# Nanobody substitutions against an HTH luxR-type domain-containing protein

The target is an HTH luxR-type domain-containing protein.

Target sequence: MGNESQVITIEIIIEQYGAALWRLATTMEFDRTKCEDLYQNMLIAIWQALPKLREQIHLKAYIFRIARNRAISHLAYETNQQDKVTLDFDVPFDANPITELLVQKRQQQLLAAIQALPLGQREVIALYFEGFSYAEIAEVLQISENNVGVRISRAGSKLSEILLP

Starting nanobody, numbered sequentially along the chain: DVQLQESGGGLVQAGGSLRLSCAASGSIFRFFSVGWWRQAPGKEREFVARILLRSFPNLADSVKGRFTISIDSAENTLALQMNRLKPEDTAVYYCFADIDREYWGQGTQVTVSS

The predicted pose of the binder on its target:
């Protein structure tokens, strides 16, 4: 997280959260080109919200709420998004070329299983895997912690069925 | 009833290593998620590492490359290997398990001196 509101820039946010935001996008859109578009639109929305972000006490939750709302809009509508502002972003991806094929296969299995979940379960498990607490997820999604727990439990059961034959 | 017991904390110089263990009541494989969180003085508890479904590890970006999370099936324990420790790693480390809700251990103190 940045030091002061005066030093929060989109570049700092990309450095700190870009990989997590990309992973969130991949749980919502499986087509690579459309996922890159979604990720770009997440970053644009965050960039446009910078003045409000600098006023937030819970910066991480606010950033991910913006990103999540973009993902919901993306899923609800076919978005041939018009480029109104183009920021020069590097799409973060697993740049570890020494990753073994078995590790890559297992990560792809997990991603595919998450993508098969109903949206409400998918979004909680995506945040959960990134290390968000129940309270943080509740803040991002604007639901109760009890509701987060129910959705995680259901997601866990479904993922177990898919991944642990 | 879920019982989690951490061990392996202590004092170590910067650059050193520690290995934390967490023993669970019953099989550790019954949990959807097992992992580690930590809380430094005056800060909120923060995620360190987890394993989903015994097979899918994830570590916080701040510890990737330095920490490794694993399950020892023979000992029925969750382990956190912490290498190249820094003073900012000083915290109480909590074992965490999740099956139908979050369960927490009592915590073990890790102190990294400069």
């Amino acid at each position: 997280m940045g030091n002061e509101s005066q030093v929060i820039t989109i570049e700092i946010i990309i450095e700190q959260y870009g990989a997590a935001l990309w992973r969130l996008a991949t749980t919502m859109e499986f087509d690579r080109t459309k996922c890159e578009d979604l990720y770009q639109n997440m970053l644009i929305a965050i960039w446009q919200a910078l003045p409000k972000l600098r006023e937030q006490i819970h910066l991480k939750a606010y950033i991910f709420r913006i990103a999540r709302n973009r993902a919901i809009s993306h899923l609800a509508y076919e978005t041939n998004q018009q480029d109104k502002v183009t920021l020069d972003f590097d799409v973060p991806f697993d740049a570890n070329p020494i990753t073994e094929l078995l590790v890559q296969k297992r990560q792809q299995q997990l991603l595919a299983a998450i993508q098969a979940l109903p949206l409400g379960q998918r979004e909680v498990i995506a945040l959960y895997f990134e290390g968000f607490s129940y309270a943080e997820i509740a803040e991002v999604l604007q639901i109760s912690e009890n509701n987060v727990g129910v959705r995680i439990s259901r997601a866990g059961s479904k993922l177990s069925e898919i991944l642990l034959p | 009833d879920v019982q989690l017991q951490e061990s392996g904390g202590g004092l170590v110089q910067a650059g050193g290593s520690l290995r934390l263990s967490c023993a669970a009541s019953g099989s550790i494989f019954r949990f959807f998620s097992v992992g580690w969180w930590r809380q430094a003085p005056g800060k909120e508890r923060e995620f360190v590492a987890r394993i989903l479904l015994r097979s899918f590890p994830n570590l916080a970006d701040s510890v990737k490359g330095r920490f490794t999370i694993s399950i020892d099936s023979a000992e029925n324990t969750l382990a956190l290997q912490m290498n190249r420790l820094k003073p900012e790693d000083t915290a109480v480390y909590y074992c965490f398990a999740d099956i139908d809700r979050e369960y927490w251990g009592q915590g073990t103190q890790v102190t990294v001196s400069s």

All structures and binding outcomes described here are computational predictions, not measurements.

## 1. Position 55

The starting nanobody, the initial reference, receives S to W at position 55, a CDR2 site with no persistent target contact. The substitution is predicted to be neutral and is not kept. W55 only grazes target R106 and L164, probably burying too little of its ring to matter.

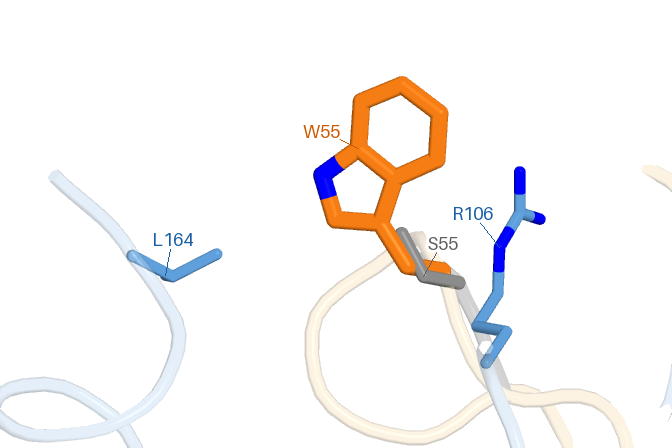
S to W at position 55 near target R106 and L164, with the old side chain gray, the new one orange and target residues blue. Only one of the repeated predictions is pictured each time, with dashes for its possible hydrogen bonds; the text goes by what most predictions agree on, which may be fewer bonds.

## 2. Positions 33, 99 and 100

This design combines S to D at position 33 in CDR1 with I to S at 99 and D to N at 100 in CDR3. S33 lies against target Y128 and hydrogen-bonds to it, I99 brushes target S153, and D100 has no stable partner. Predicted affinity decreases sharply, and the reference stands. No reliable binding geometry emerges. A charge crowded against target Y128 may be costly, but the effects cannot be separated.

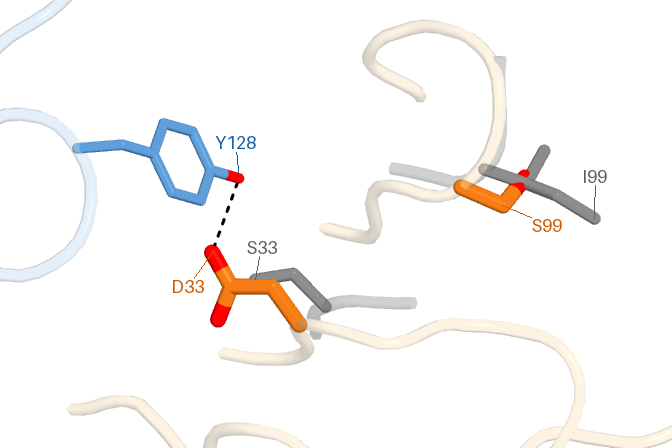
S to D at position 33 and I to S at 99, with target Y128.

## 3. Positions 32, 55 and 56

The substitutions are F to W at position 32 in CDR1, and S to Q at 55 and F to Y at 56 in CDR2. F32 rests against target I125, Y128 and G156, and F56 against target R106, L110 and L163; S55 is unengaged. Together they are predicted to strengthen binding, and this design becomes the reference.

The binder shifts, W32 additionally reaches target I152, Y56 keeps its predecessor's partners, and Q55 skims target R106, L163 and L164. The larger indole may fill the nonpolar surface better, although its contribution is not isolated.

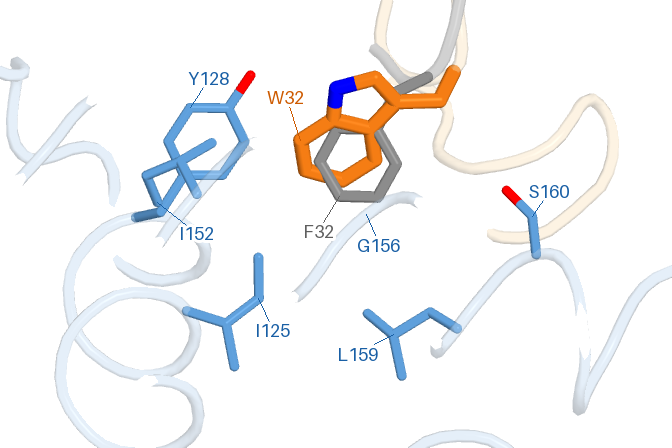
F to W at position 32, with target I125, Y128, I152 and G156.

## 4. Position 102

E to Q at position 102 alters a CDR3 residue lying against target Y134. Predicted affinity increases, and Q102 is carried forward. It keeps that contact, while binder F96 loosens against target Y128. Since the shape hardly changes, the likely benefit is that a neutral amide costs less to shield from water than a carboxylate.

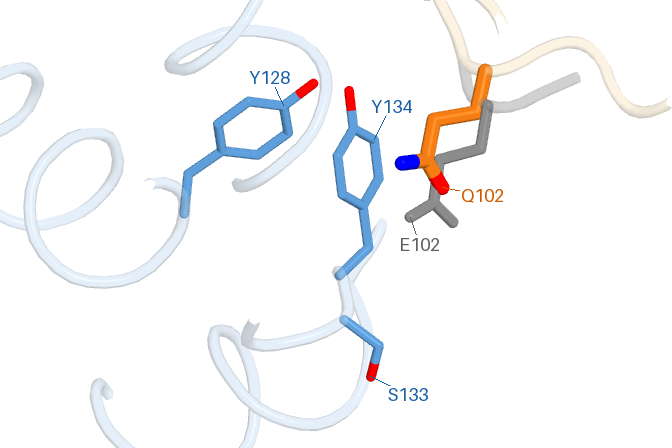
E to Q at position 102, with target Y128, S133 and Y134.

## 5. Position 58

N to L at position 58 replaces a CDR2 residue that, in this reference, only grazes target F129. The substitution is predicted to be deleterious, so N58 stays. Leucine sits more closely against F129, and binder R50 gains a hydrogen bond to target Y128, so the new contacts do not explain the loss. Asparagine's ability to bond to the target F129 backbone, seen in the starting complex, may matter.

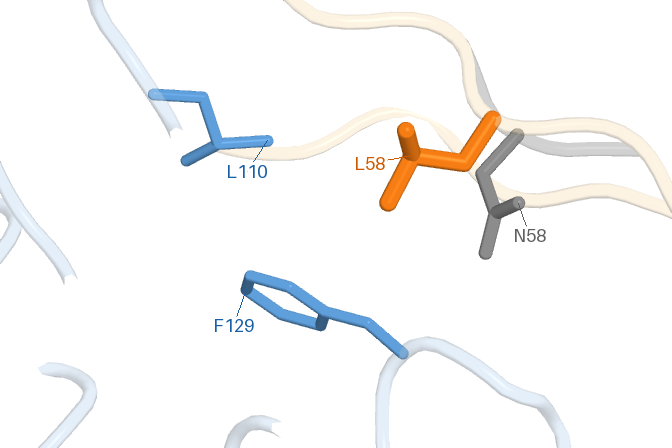
N to L at position 58, with target L110 and F129.

## 6. Position 99

I to L at position 99 changes a CDR3 residue whose backbone hydrogen-bonds to target S153. Predicted affinity is essentially unchanged, and the reference keeps I99. The bond persists, and binder D98 settles against target Y128. A main-chain interaction is presumably indifferent to the choice between these similar side chains.

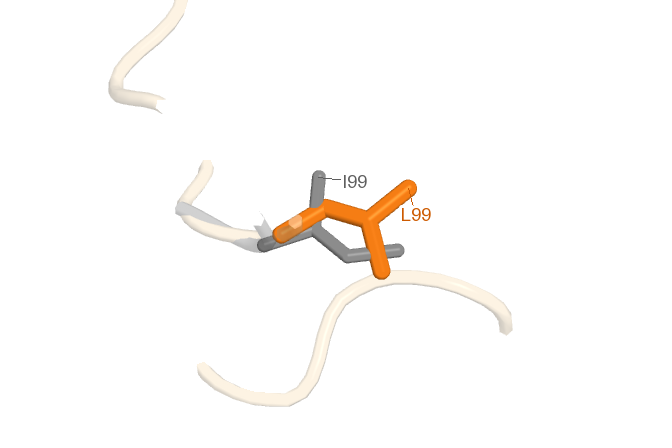
I to L at position 99, with no target residue near enough to be drawn.

## 7. Position 102

Q to Y at position 102 puts an aromatic ring where glutamine meets target Y134. This is predicted to weaken binding greatly, and Q102 remains. The nanobody cannot be placed with confidence, so it is only an inference that the rigid ring is too bulky here.

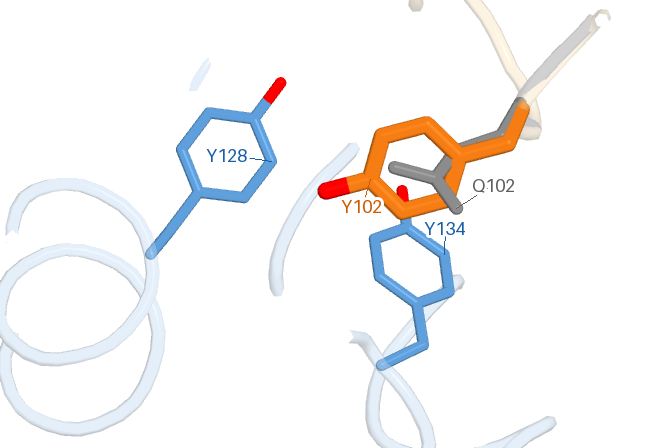
Q to Y at position 102, overlaid on the reference pose with target Y128 and Y134.

## 8. Positions 55, 99 and 102

Q to D at position 55 accompanies I to L at 99 and Q to L at 102. Q55 lightly contacts target R106, L163 and L164, the I99 backbone bonds to target S153, and Q102 rests on target Y134. The combination is predicted to be strongly deleterious and is dropped.

D55 forms a salt bridge with target R106 and L102 still meets target Y134, but L99 only brushes target S153. Because L99 alone is neutral, suspicion falls on the other substitutions or on the combination. A new salt bridge does not guarantee a net gain.

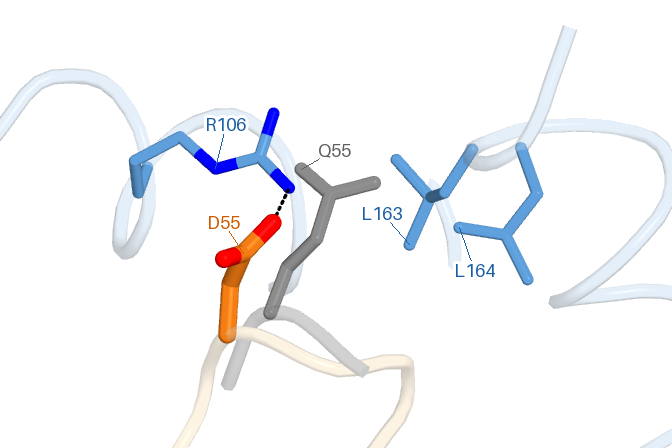
Q to D at position 55, with target R106, L163 and L164.

## 9. Positions 56 and 96

Y to K at position 56 is paired with F to V at 96 in CDR3. Y56 lies against target R106, L110 and L163, while F96 grazes target Y128. Predicted affinity decreases steeply, leaving the reference in place.

In a shifted pose, K56 just reaches target Q107 and V96 has no lasting contact. Binder L52, R54 and D100 gain interactions, but L53 loses target L163. Lysine probably suits neither the target's leucines nor its positive R106, though valine may share responsibility.

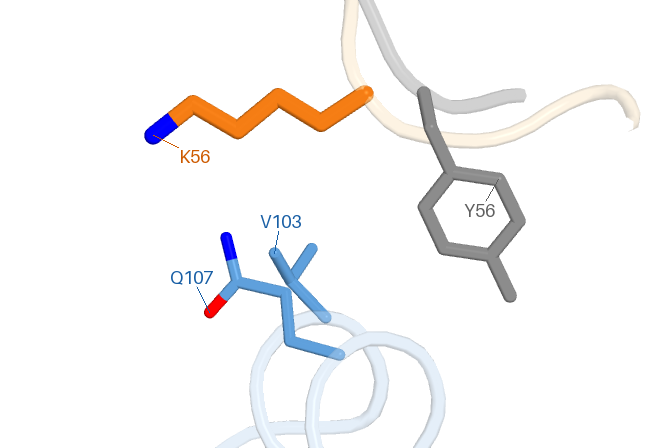
Y to K at position 56, with the old binder overlaid on the new pose near target V103 and Q107.

## 10. Positions 56 and 98

Here Y to I at position 56 joins D to Y at 98 in CDR3. Y56 covers target R106, L110 and L163, and D98 hydrogen-bonds to target Y128 and Y134. The pair is predicted to weaken binding severely and is discarded. There is no dependable model of the complex; either the missing ring at 56 or bulk in place of a compact hydrogen-bond acceptor at 98 could contribute.

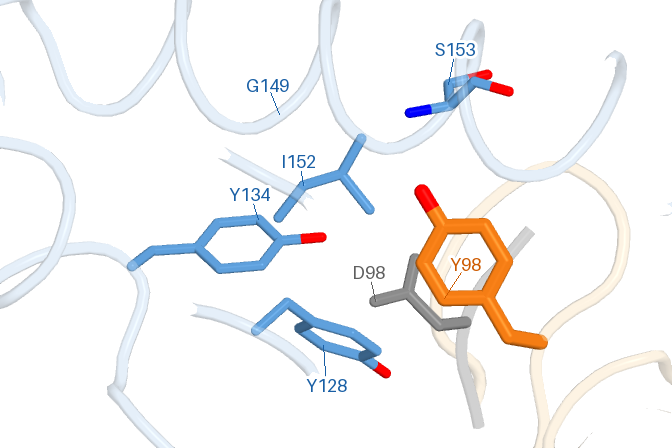
D to Y at position 98, with target Y128, Y134, I152 and S153.

## 11. Position 96

F to Q at position 96 replaces a ring in marginal contact with target Y128. The substitution is predicted to be beneficial and enters the reference. Q96 touches Y128 just as lightly, so contacts do not explain the gain. A polar amide may simply sit better near the target's tyrosine hydroxyl.

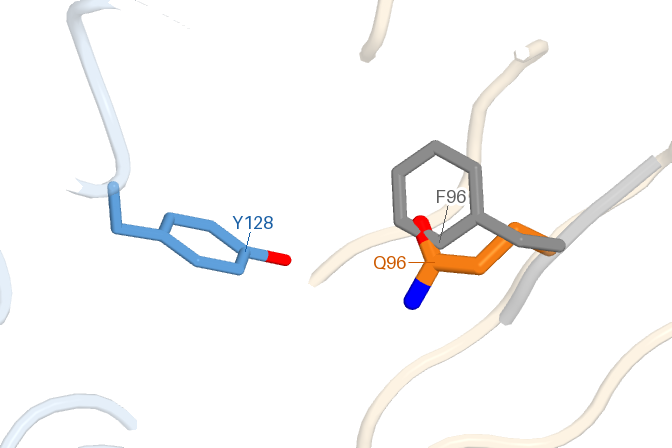
F to Q at position 96, with target Y128.

## 12. Position 56

Y to S at position 56 removes the ring lying against target R106, L110 and L163. Predicted affinity decreases, and Y56 is retained. Serine makes no persistent contact. Binder D61 loses its salt bridge to target R23, binder K64 leaves that same like-charged arginine, and the backbone bond to target S153 passes from I99 to D100. This lone substitution suggests that the hydrophobic patch needs a sizeable side chain to cover it.

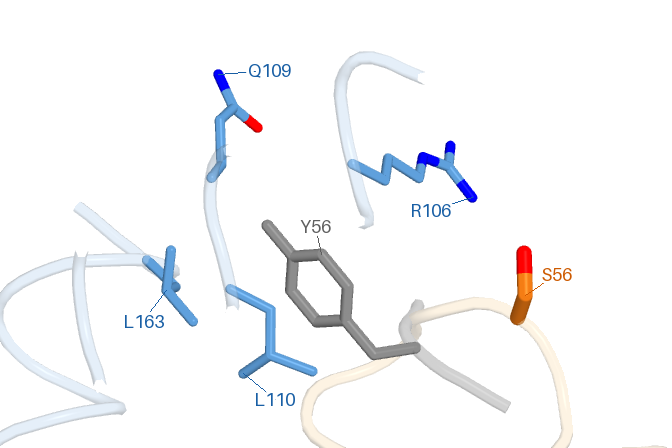
Y to S at position 56, with target R106, Q109, L110 and L163.

## 13. Positions 33 and 53

S to G at position 33 comes with L to Y at 53 in CDR2. S33 touches and hydrogen-bonds to target Y128, and L53 lies along target L159, S160, L163 and L164. Predicted affinity increases, and both substitutions join the reference.

Y53 keeps leucine's partners and adds a hydrogen bond to the target G156 backbone. G33 has no stable contact, but Q96 and Q102 now bond to target Y128, and W32 reaches target F129. The bonds from D98 to target Y134 and from I99 to target S153 disappear. Tyrosine may anchor CDR2 while glycine makes room around target Y128, but neither can be credited alone.

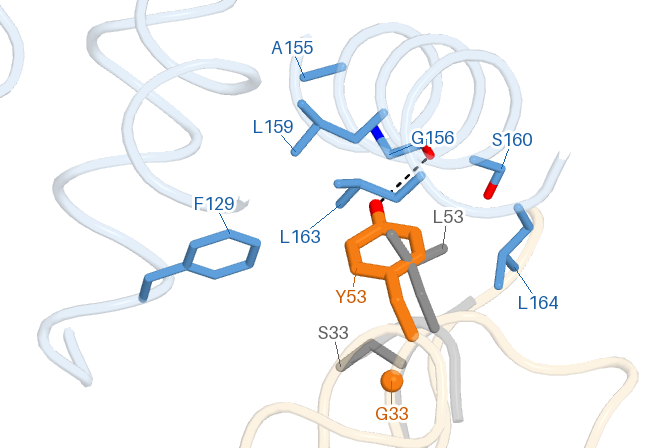
L to Y at position 53 and S to G at 33, with target F129, G156, L159, S160, L163 and L164.

## 14. Positions 50, 53 and 98

This design makes R to N at position 50 in CDR2, Y to N at 53 and D to P at 98. R50 and D98 both lean on target Y128 and hydrogen-bond to it, R50 through the target's backbone. Y53 engages the target from G156 to L164. The set is predicted to be highly deleterious and is not adopted.

N50 only skims target Y128 and F129, N53 bonds to target S160 but leaves the leucines, and P98 touches target Y128 and Y134 without hydrogen bonding. Q102 also loses its bond to target Y128. New bonds from I99 and Q102 to target Y134 apparently cannot offset these losses.

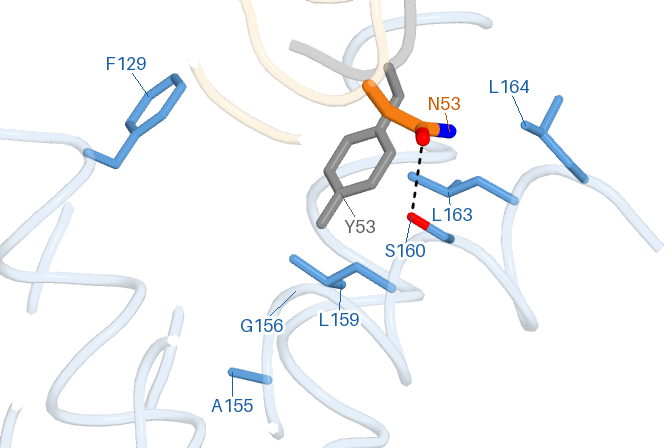
Y to N at position 53, with target G156, L159, S160, L163 and L164.

## 15. Position 55

Q to S at position 55 restores the starting residue where glutamine now only brushes target R106. The change is predicted to be neutral, and Q55 stays. Serine makes the same glancing contact, while binder R54 loses target L164. As with tryptophan earlier, the result suggests a peripheral position tolerant of different uncharged residues.

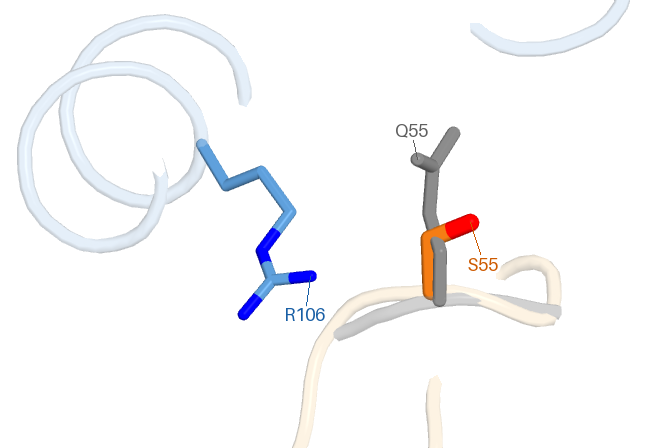
Q to S at position 55, with target R106.

## 16. Positions 52 and 56

CDR2 receives L to K at position 52 and Y to K at 56. L52 sits against target F129, and Y56 against target R106, L110 and L163. Predicted affinity decreases greatly, and the reference holds. No trustworthy pose is found. Placing positive charges on largely nonpolar surfaces beside an arginine is a plausible cause.

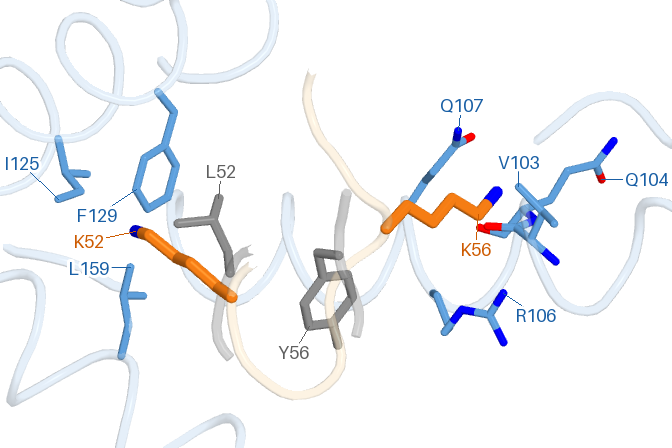
Y to K at position 56 and L to K at 52, overlaid on the reference pose with target R106, Q107, I125, F129 and L159.

## 17. Positions 56, 96 and 102

Y to F at position 56, Q to F at 96 and Q to E at 102 all restore starting residues. Y56 covers the patch around target L110, both glutamines hydrogen-bond to target Y128, and Q102 also meets target Y134. The reversions are predicted to weaken binding markedly and are not kept. The binding geometry is uncertain. The loss agrees with the separate gains from each glutamine, but does not establish whether the Y56 hydroxyl matters.

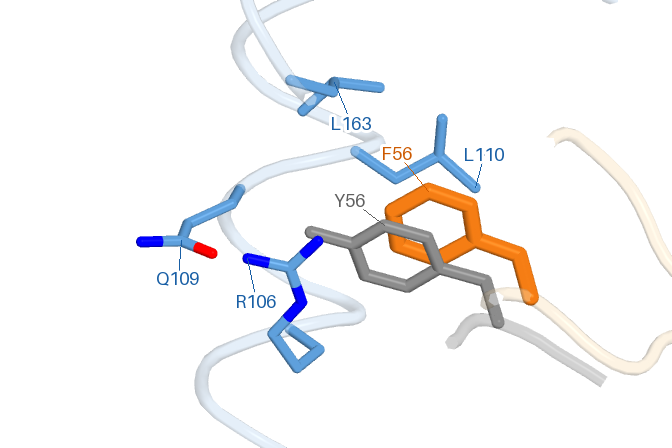
Y to F at position 56, with target R106, Q109, L110 and L163.

## 18. Positions 53 and 98

Y to A at position 53 is combined with D to Y at 98. Y53 bonds to the target G156 backbone and covers the neighbouring leucines, while D98 touches and bonds to target Y128. Predicted affinity decreases sharply, so the reference is unchanged. New contacts cannot be reliably assigned. Alanine probably leaves the leucines uncovered, and tyrosine may crowd the polar network around target Y128.

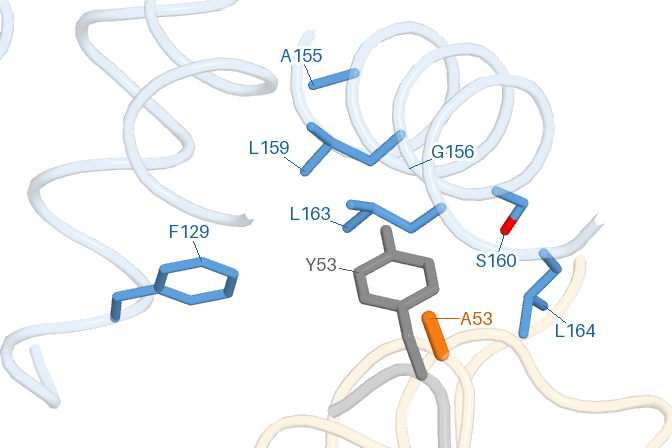
Y to A at position 53, with target G156, L159, S160, L163 and L164.

## What the predictions favor

Design 13 is the best overall, with a confidently modelled interface and far higher predicted affinity than the start. It carries the new residues W32, G33, Y53, Q55, Y56, Q96 and Q102.

Final sequence: DVQLQESGGGLVQAGGSLRLSCAASGSIFRFWGVGWWRQAPGKEREFVARILYRQYPNLADSVKGRFTISIDSAENTLALQMNRLKPEDTAVYYCQADIDRQYWGQGTQVTVSS

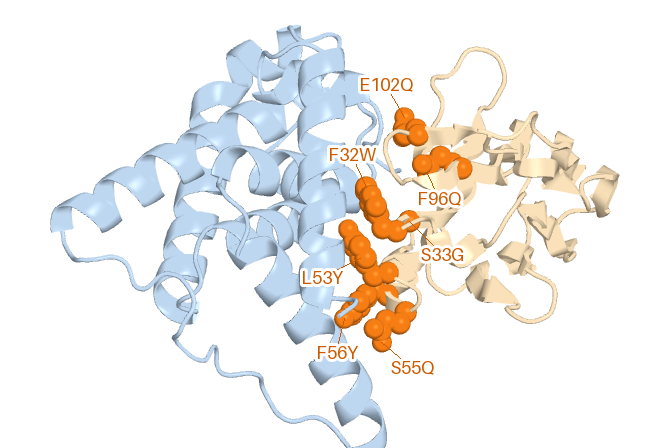
The final complex, with the target pale blue, the binder pale orange and side chains that differ from the start as orange spheres.

The predictions favor aromatic side chains over the target's hydrophobic helical surfaces: binder W32 against target I125, Y128, F129 and I152, binder Y53 along target L159, L163 and L164, and binder Y56 against target R106, L110 and L163. Binder L52 adds nonpolar contact with target F129.

Around target Y128 they favor polar partners. Binder Q96, D98 and Q102 hydrogen-bond to it, and each glutamine is supported by a single substitution. Binder R50 and N58 engage the backbone of target Y128 and F129. A small residue appears to suit binder position 33, while 55 tolerates serine, glutamine or tryptophan and 99 accepts leucine.

Individually, the binder changes to avoid are serine at 56, leucine at 58 and tyrosine at 102, along with phenylalanine at 96 or glutamate at 102. Less certainly, since they appear only in combinations, the predictions also disfavor lysine at 52 or 56, aspartate at 33 or 55, small residues at 53, and replacement of R50 or D98.